User: The target is the sulfurtransferase TusB: MMNKSLYLLQSSFSATPAALEKLAQVYGPEDSVVLMGESVLQFQQPFLQRLDRIYVLDTDAEILAGQTSEHMQIISYAEFADLCLNYSRCIRLN

The starting nanobody is: ELQLVESGGGLVQAGGSLTVSCAASGFLVSDNNMGWSRQAPGKERELVAGIFFEALKGYADTVKGRFTISRDNAKNTLYLQMNSLKPEDTAMYYCARFGQDGDEITLDADYWGQGTQVTVSG

Here is the predicted structure of the unmutated complex.
């Protein structure tokens, strides 16, 4: 039985640092995070930089104008739906 | 008085196809996150397909490209079309409704059917 969470971060640009503080308090070693919307612009926040991998929706990655990092994996909505099946919970952070 | 009733299982040769169905009562499949799990003898139950957030369809790597989840809202029925079946697909197949509490979707189902057996002979 899986015991890992997939976090969906959809906060505005200005709200994302506070949302990341909440995430850091609950984030476990088997968990993952998907950045959506304006939150993708905060991909270099220290908490996210400590993770081995972060996910970014391809439609939202366009606002990065080609900026990436080695631990970033850009995924489609179809890949996101497949990813959900690997977790015991999917939790939206706002 | 929620019920999920699976049907359509059977014996099929490797390489064949089979569609299993899940009739729901007591709730609308269109309003819920739904999926299919399977359990082979001696193995843990595994989630093989889901429909999330009204329309997003996800599949486990072991079945991707071969299985298709769908629903018929008028019949309140969930389907799993299984193509290119392999002996390792042999399992009891369970229709599932995933739990939801606000912003959290729990992929351990809160309701299960009794299952329908699919046996793939090689």
């Amino acid at each position: 039985m899986m015991n890992k969470s997939l976090y969906l971060l959809q906060s505005s640009f200005s709200a994302t640092p506070a949302a990341l503080e909440k995430l850091a308090q609950v984030y476990g070693p088997e968990d993952s995070v998907v950045l959506m919307g304006e939150s993708v612009l905060q991909f270099q926040q220290p908490f996210l930089q400590r993770l081995d991998r972060i996910y970014v929706l391809d439609t939202d990655a366009e606002i990065l104008a080609g900026q990436t990092s080695e631990h970033m994996q850009i995924i489609s909505y179809a890949e996101f739906a497949d990813l959900c099946l690997n977790y015991s919970r999917c939790i939206r952070l706002n | 008085e929620l019920q999920l009733v699976e049907s359509g299982g059977g014996l099929v040769q490797a390489g064949g196809s089979l569609t299993v169905s899940c009739a729901a009562s007591g709730f609308l499949v269109s309003d819920n996150n739904m999926g299919w799990s399977r359990q082979a003898p001696g193995k843990e139950r595994e989630l093989v397909a889901g429909i999330f957030f009204e329309a997003l369809k996800g599949y486990a790597d072991t079945v991707k490209g071969r299985f298709t989840i769908s629903r018929d809202n008028a019949k309140n029925t969930l389907y799993l079309q299984m193509n290119s079946l392999k002996p390792e697909d042999t399992a009891m197949y369970y229709c599932a409704r995933f739990g939801q509490d606000g912003d959290e979707i729990t992929l351990d189902a809160d309701y299960w059917g009794q299952g329908t057996q699919v046996t793939v002979s090689g």

Where do they meet?

Model: The site covers a target helix, from Tyr77 to Leu85, and the following loop and strand through Arg92. The binder's CDR2 lays Phe52, Phe53 and Leu56 against the helix, while framework Leu47 touches target Leu85 and framework Lys64 forms a salt bridge with target Asp82. CDR3 pairs backbone to backbone with target Ser88, Cys90 and Arg92. Numbering is sequential along each chain, with no antibody scheme. All structures and effects on binding here are a prediction model's presumably reasonable guesses, not measurements.

User: What does the binder mutation Gly58→Leu do in the first step?

Model: It is predicted to be very harmful. Gly58 in CDR2 grazes target Ala81, Asp82 and Leu85, and with leucine the binder has no reliable placement. There is probably too little room against the helix for a side chain. The starting design remains the parent, the best design so far, on which each step builds.

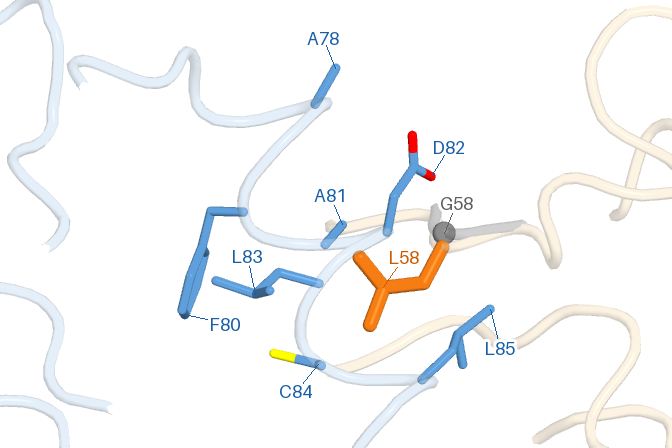
Gly58→Leu laid onto the parent's pose near target Ala81, Asp82 and Leu85, with the old side chain gray, the new one orange and target residues blue. The close-ups each come from a single predicted structure, whose polar contacts are dashed; only those that persist from model to model count as bonds in the text.

User: And Lys57→Ile, next door?

Model: Computed binding goes down, so lysine stays. It only brushes target Ala78, Ala81 and Asp82, yet the isoleucine variant cannot be placed with confidence. Such light contacts do not explain the loss.

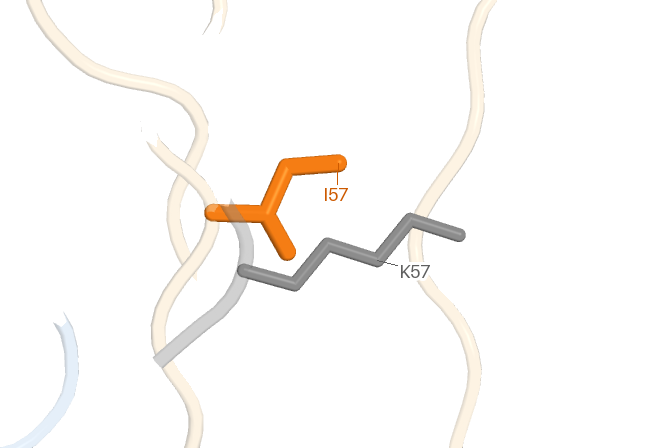
Lys57→Ile, with no target residue close enough to be drawn.

User: What about Asp103→Tyr in CDR3?

Model: This variant is predicted to bind far worse and is dropped. Asp103 rests against target Arg92 and shares a backbone hydrogen bond with it, whereas tyrosine leaves the complex uncertain. A small, negative side chain may suit that positive neighbor better than a bulky ring.

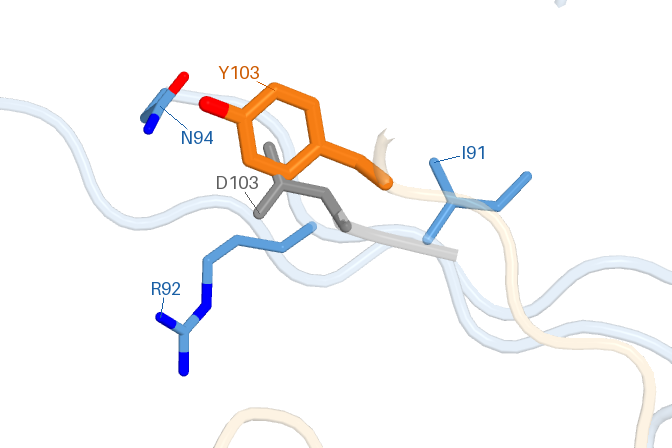
Asp103→Tyr beside target Ile91, Arg92 and Asn94.

User: How does Leu107→Thr fare?

Model: It is predicted to be harmless, with no clear gain, so the parent keeps leucine. Leu107 in CDR3 lies against target Ser88 and bonds to it backbone to backbone. Threonine retains that bond and adds hydrogen bonds to the backbone of target Tyr87 and Ser88, perhaps offsetting the lost packing.

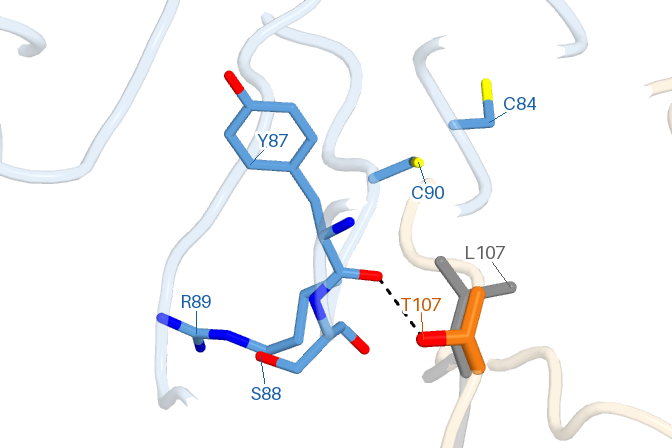
Leu107→Thr near target Tyr87, Ser88 and Arg89.

User: What happens with Asp103→Phe?

Model: Computed binding falls sharply, and aspartate stays. The pairing with target Arg92 gives way to an unsettled arrangement. Since phenylalanine fares like tyrosine, the likely trouble is the ring or the lost charge, rather than tyrosine's hydroxyl.

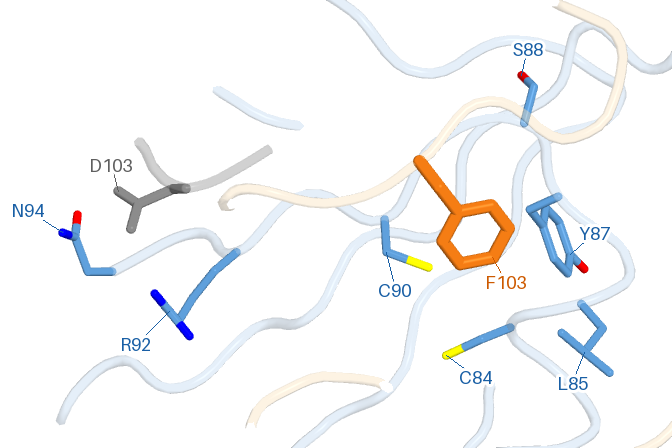
Asp103→Phe laid onto the parent's pose, with target Cys90, Arg92 and Asn94 among the residues drawn.

User: And Phe52→Asn in CDR2?

Model: The mutation is predicted to be very harmful and is not kept. Phe52 presses against target Leu85, and no dependable pose emerges with asparagine. A small polar amide is presumably a poor cover for this hydrophobic part of the helix.

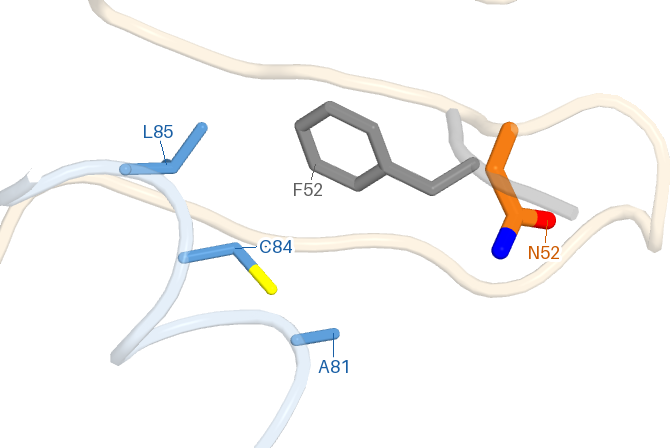
Phe52→Asn overlaid on the parent's pose near target Ala81, Cys84 and Leu85.

User: What does Tyr59→Ile do?

Model: The variant is predicted to bind worse, so tyrosine stays. Tyr59 hydrogen-bonds to target Asp82 through its own backbone, while the isoleucine variant's placement is doubtful. Isoleucine could offer the same backbone bond, so the effect may be indirect, through local shape.

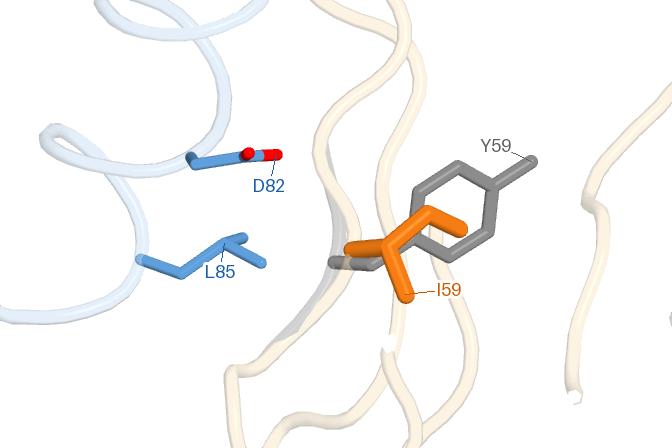
Tyr59→Ile beside target Asp82 and Leu85.

User: What if Phe53→Leu, Gly58→Glu and Ile105→Leu come together?

Model: Computed binding drops steeply, and none is kept. In the parent, Phe53 meets target Phe80, Gly58 skims the helix, and Ile105 pairs with the backbone of target Cys90. The variant has no convincing fit. Crowding at position 58 is plausible given the earlier leucine result, but this step cannot separate the three.

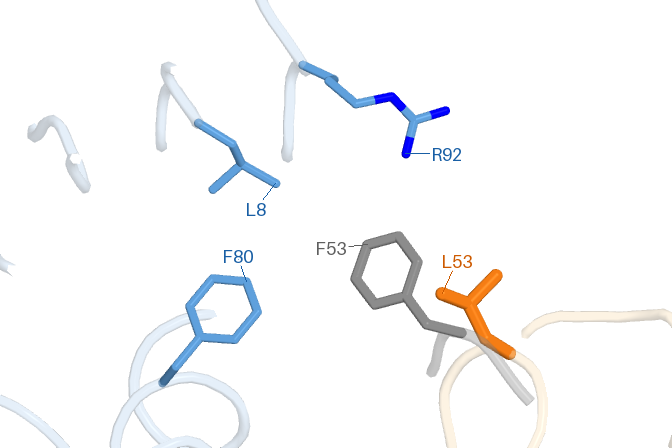
Phe53→Leu laid onto the parent's pose near target Leu8, Phe80 and Arg92.

User: How about Gly58→Ala?

Model: It is predicted to be very harmful, so glycine stays. Adding just a methyl group beside target Ala81, Asp82 and Leu85 leaves the docking unresolved. The position seems to need glycine's small size or its unusual backbone freedom.

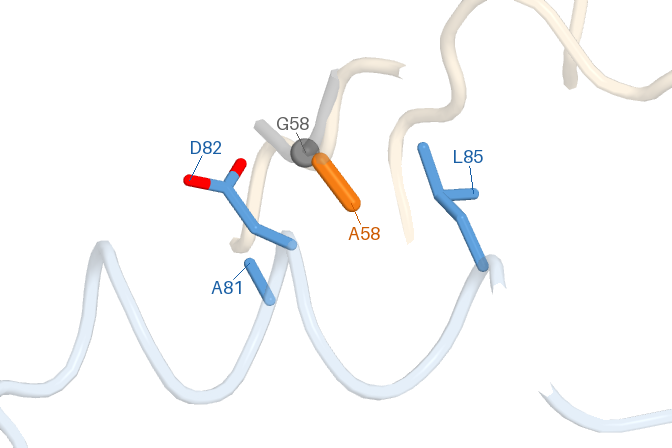
Gly58→Ala overlaid on the parent's pose beside target Ala81, Asp82 and Leu85.

User: And Phe52→Glu?

Model: This variant is predicted to bind much worse and is set aside. The ring that covers target Leu85 is gone, and no trustworthy pose remains. Burying a charge against nonpolar atoms is costly, and together with asparagine this suggests a need for a hydrophobic residue.

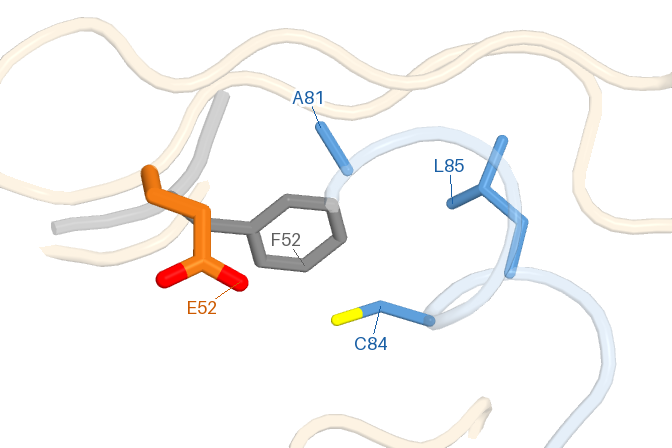
Phe52→Glu laid onto the parent's pose near target Ala81, Cys84 and Leu85.

User: What comes of Leu107→Ser?

Model: Computed binding goes far down, leaving the parent unchanged. Leucine's contacts with target Ser88 give way to an uncertain complex. Serine has a hydroxyl like the tolerated threonine but lacks its methyl group, so some nonpolar bulk may be needed.

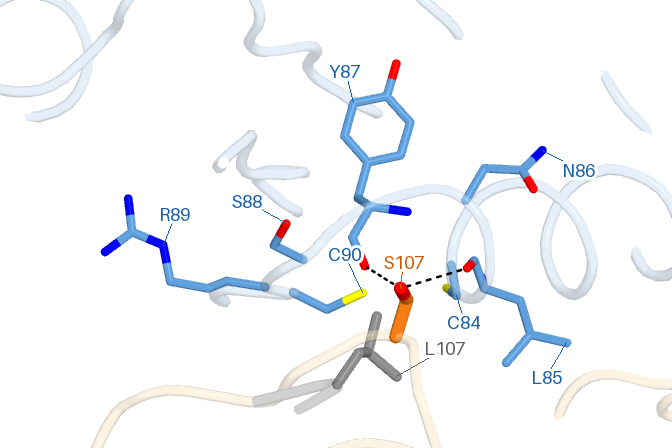
Leu107→Ser beside the target stretch from Cys84 to Cys90.

User: How do Lys57→Pro, Glu104→Val and Asp108→Glu fare together?

Model: They are predicted to be harmless overall, but bring no gain and are not carried forward. Pro57 still grazes target Ala81 and Asp82. Val104 keeps glutamate's packing against target Ile91 but loses that against Arg89, and position 108 still brushes target Ser88, though no longer Met1. Binder Leu56 gains contact with target Ala81. Small gains and losses may cancel.

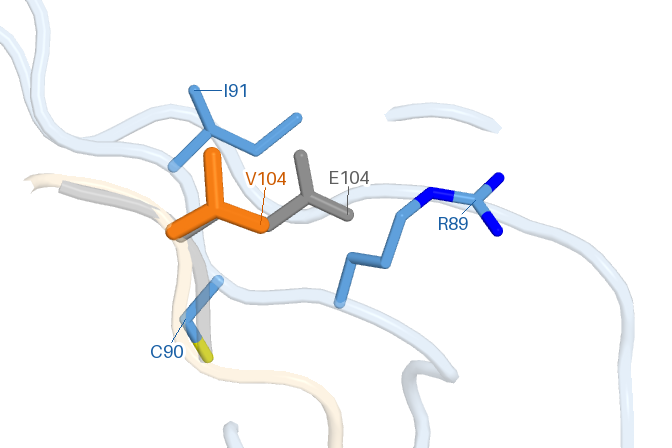
Glu104→Val beside target Arg89, Cys90 and Ile91.

User: And Lys57→Leu alone?

Model: It is predicted to be harmful and is dropped. Lysine's glancing contacts with the helix give way to an unreliable pose, as with isoleucine. Proline is tolerated in the previous combination, so lost charge alone seems an incomplete explanation, and the contacts offer no better one.

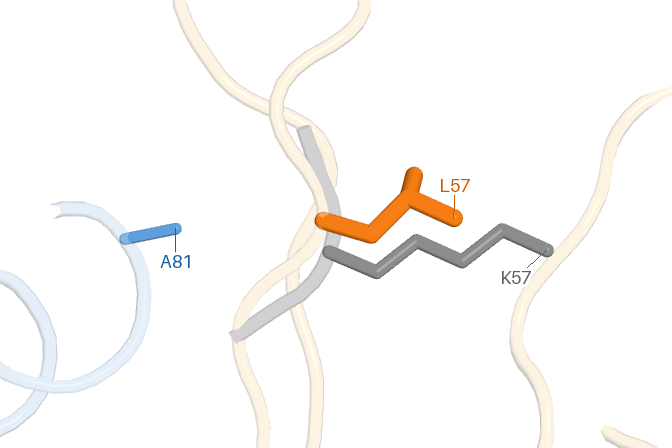
Lys57→Leu near target Ala81.

User: What does Leu107→Phe do?

Model: Computed binding goes up, and this variant becomes the parent. Phenylalanine keeps the backbone bond and packing with target Ser88 while also reaching Cys84, Arg89 and Cys90. Binder Phe52 gains contact with target Ala81 too. The larger ring appears to fill the space between helix and strand more fully.

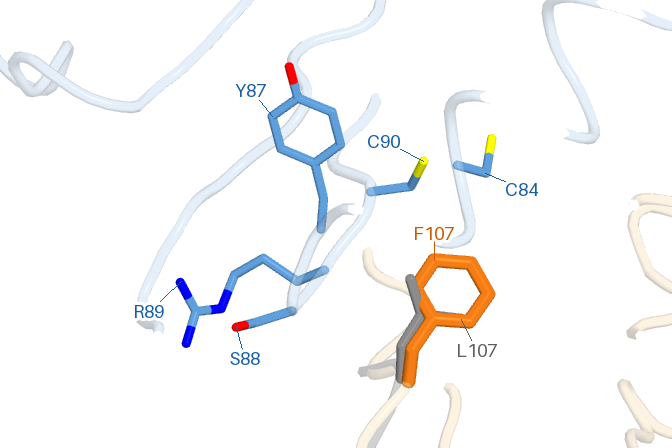
Leu107→Phe among target Cys84, Ser88, Arg89 and Cys90.

User: What about Gly50→Glu, Phe52→Met and Asp103→Leu?

Model: The combination is predicted to bind far worse and is discarded. The parent's Gly50 skims target Leu85, its Phe52 covers Ala81, Cys84 and Leu85, and its Asp103 pairs with Arg92. The variant cannot be reliably positioned. A charge near Leu85 or the loss of aspartate could be responsible, but no mutation is isolated.

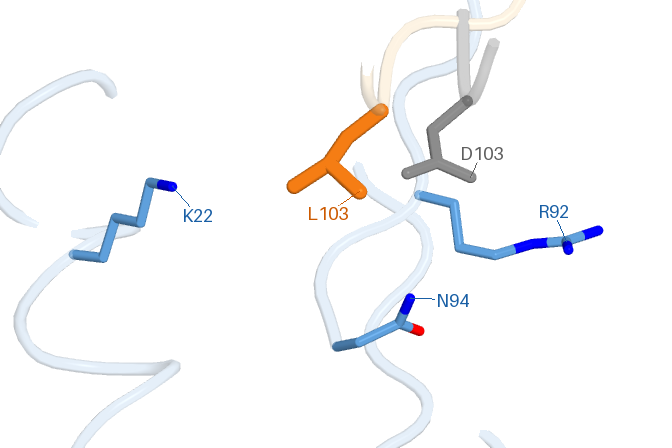
Asp103→Leu near target Lys22, Arg92 and Asn94.

User: And Glu54→Gly, Glu104→Thr and Thr106→Asn?

Model: Together they are predicted to be helpful, and all three enter the parent. Position 54 has no lasting target contact before or after, and position 106 still only grazes target Ser88 and Arg89. Thr104 keeps the packing against target Arg89 and Ile91 but gives up the salt bridge Glu104 makes with Arg89 in the outgoing parent. That bridge seems dispensable here, although the contacts do not explain the gain.

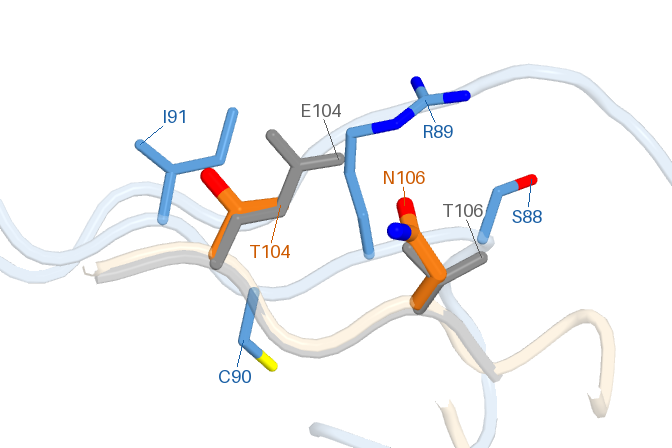
Glu104→Thr and Thr106→Asn along target Ser88 through Ile91.

User: How does Phe52→Ile fare?

Model: The variant is predicted to bind better and becomes the parent. Where phenylalanine covers target Ala81, Cys84 and Leu85, isoleucine settles against Cys84 alone, and binder Phe107 now reaches Leu85. Unlike asparagine or glutamate, isoleucine keeps the patch hydrophobic, and its smaller size may let Phe107 fit more snugly.

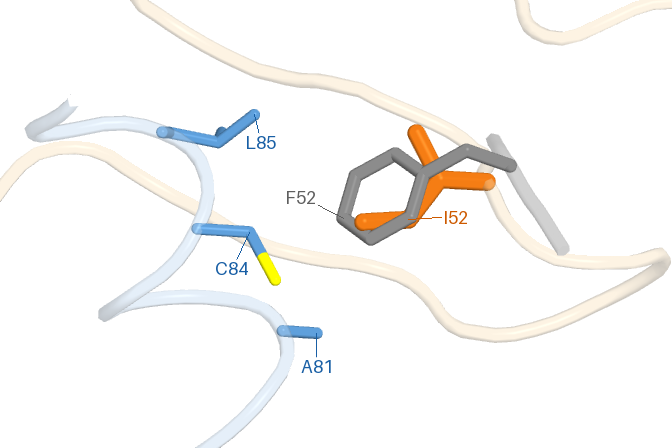
Phe52→Ile beside target Ala81, Cys84 and Leu85.

User: What follows from Tyr59→His, Asn106→Val and Phe107→Tyr?

Model: Computed binding goes down a long way, so none is kept. His59 retains the backbone bond to target Asp82, and Val106 still brushes target Ser88 and Arg89. Tyr107 preserves most of phenylalanine's contacts but trades target Leu85 for Tyr87. Its hydroxyl may suit the nonpolar patch poorly, though these modest shifts neither explain so large a loss nor single out one mutation.

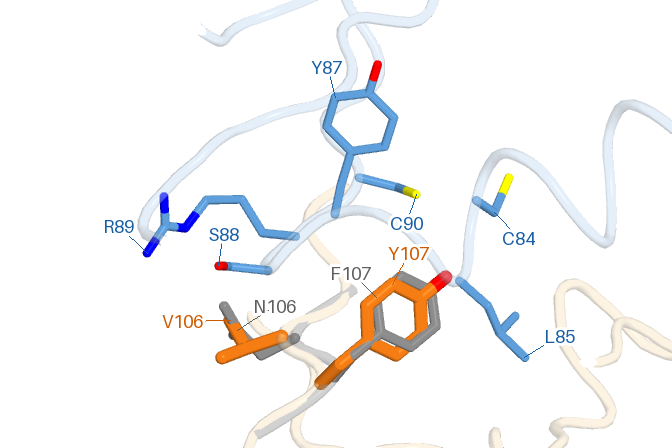
Phe107→Tyr and Asn106→Val near target Cys84, Leu85, Tyr87, Ser88 and Arg89.

User: And Phe107→Val?

Model: It is predicted to be harmful, so phenylalanine stays. Valine holds the backbone bond to target Ser88 and rests against Tyr87 and Ser88, but loses Cys84, Leu85, Arg89 and Cys90. Binder Phe98 picks up target Leu85, apparently without making up the difference. Valine is probably too short to span helix and strand.

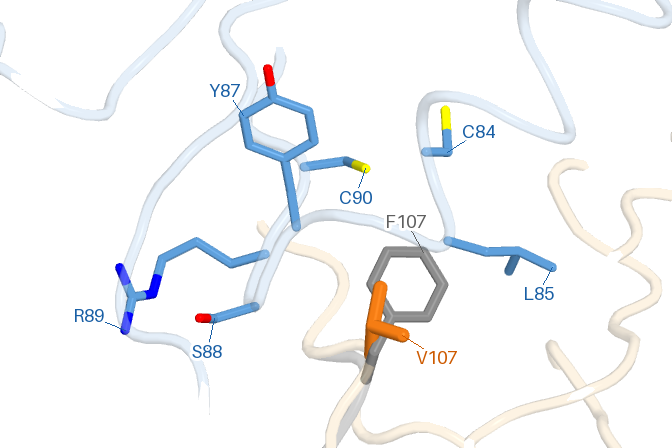
Phe107→Val near target Cys84, Leu85, Tyr87, Ser88 and Cys90.

User: Which design is best overall?

Model: The best carries Phe52→Ile, Glu54→Gly, Glu104→Thr, Thr106→Asn and Leu107→Phe. It is predicted to bind far better than the start, with moderate confidence in the modelled interface.

Its sequence is: ELQLVESGGGLVQAGGSLTVSCAASGFLVSDNNMGWSRQAPGKERELVAGIIFGALKGYADTVKGRFTISRDNAKNTLYLQMNSLKPEDTAMYYCARFGQDGDTINFDADYWGQGTQVTVSG

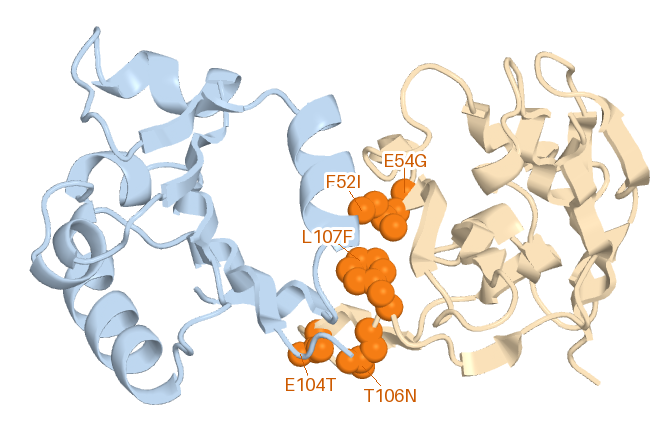
The whole final complex, with the target pale blue, the binder pale orange and side chains that differ from the start as orange spheres.

User: What does this target want from a binder?

Model: The predictions favor hydrophobic cover for the helix and backbone pairing along the strand. Binder Phe107 does both, spanning target Cys84 and Leu85 to Cys90 while bonding to Ser88. Position 52 favors a nonpolar side chain, with isoleucine ahead of phenylalanine when Phe107 is present. Binder Leu47 covers target Leu85, Phe53 meets Leu8 and Phe80, and Leu56 meets Tyr77 and Phe80, though none of these three is varied alone.

Binder Asp103 and Ile105 pair with the backbone of target Arg92 and Cys90, with Thr104 lying against Arg89 and Ile91. Binder Tyr59 and Lys64 hold target Asp82 through a backbone hydrogen bond and a salt bridge.

The predictions also favor keeping Gly58 and avoiding polar or charged residues at 52, aromatic rings at 103, leucine or isoleucine at 57, isoleucine at 59, and small replacements for Phe107.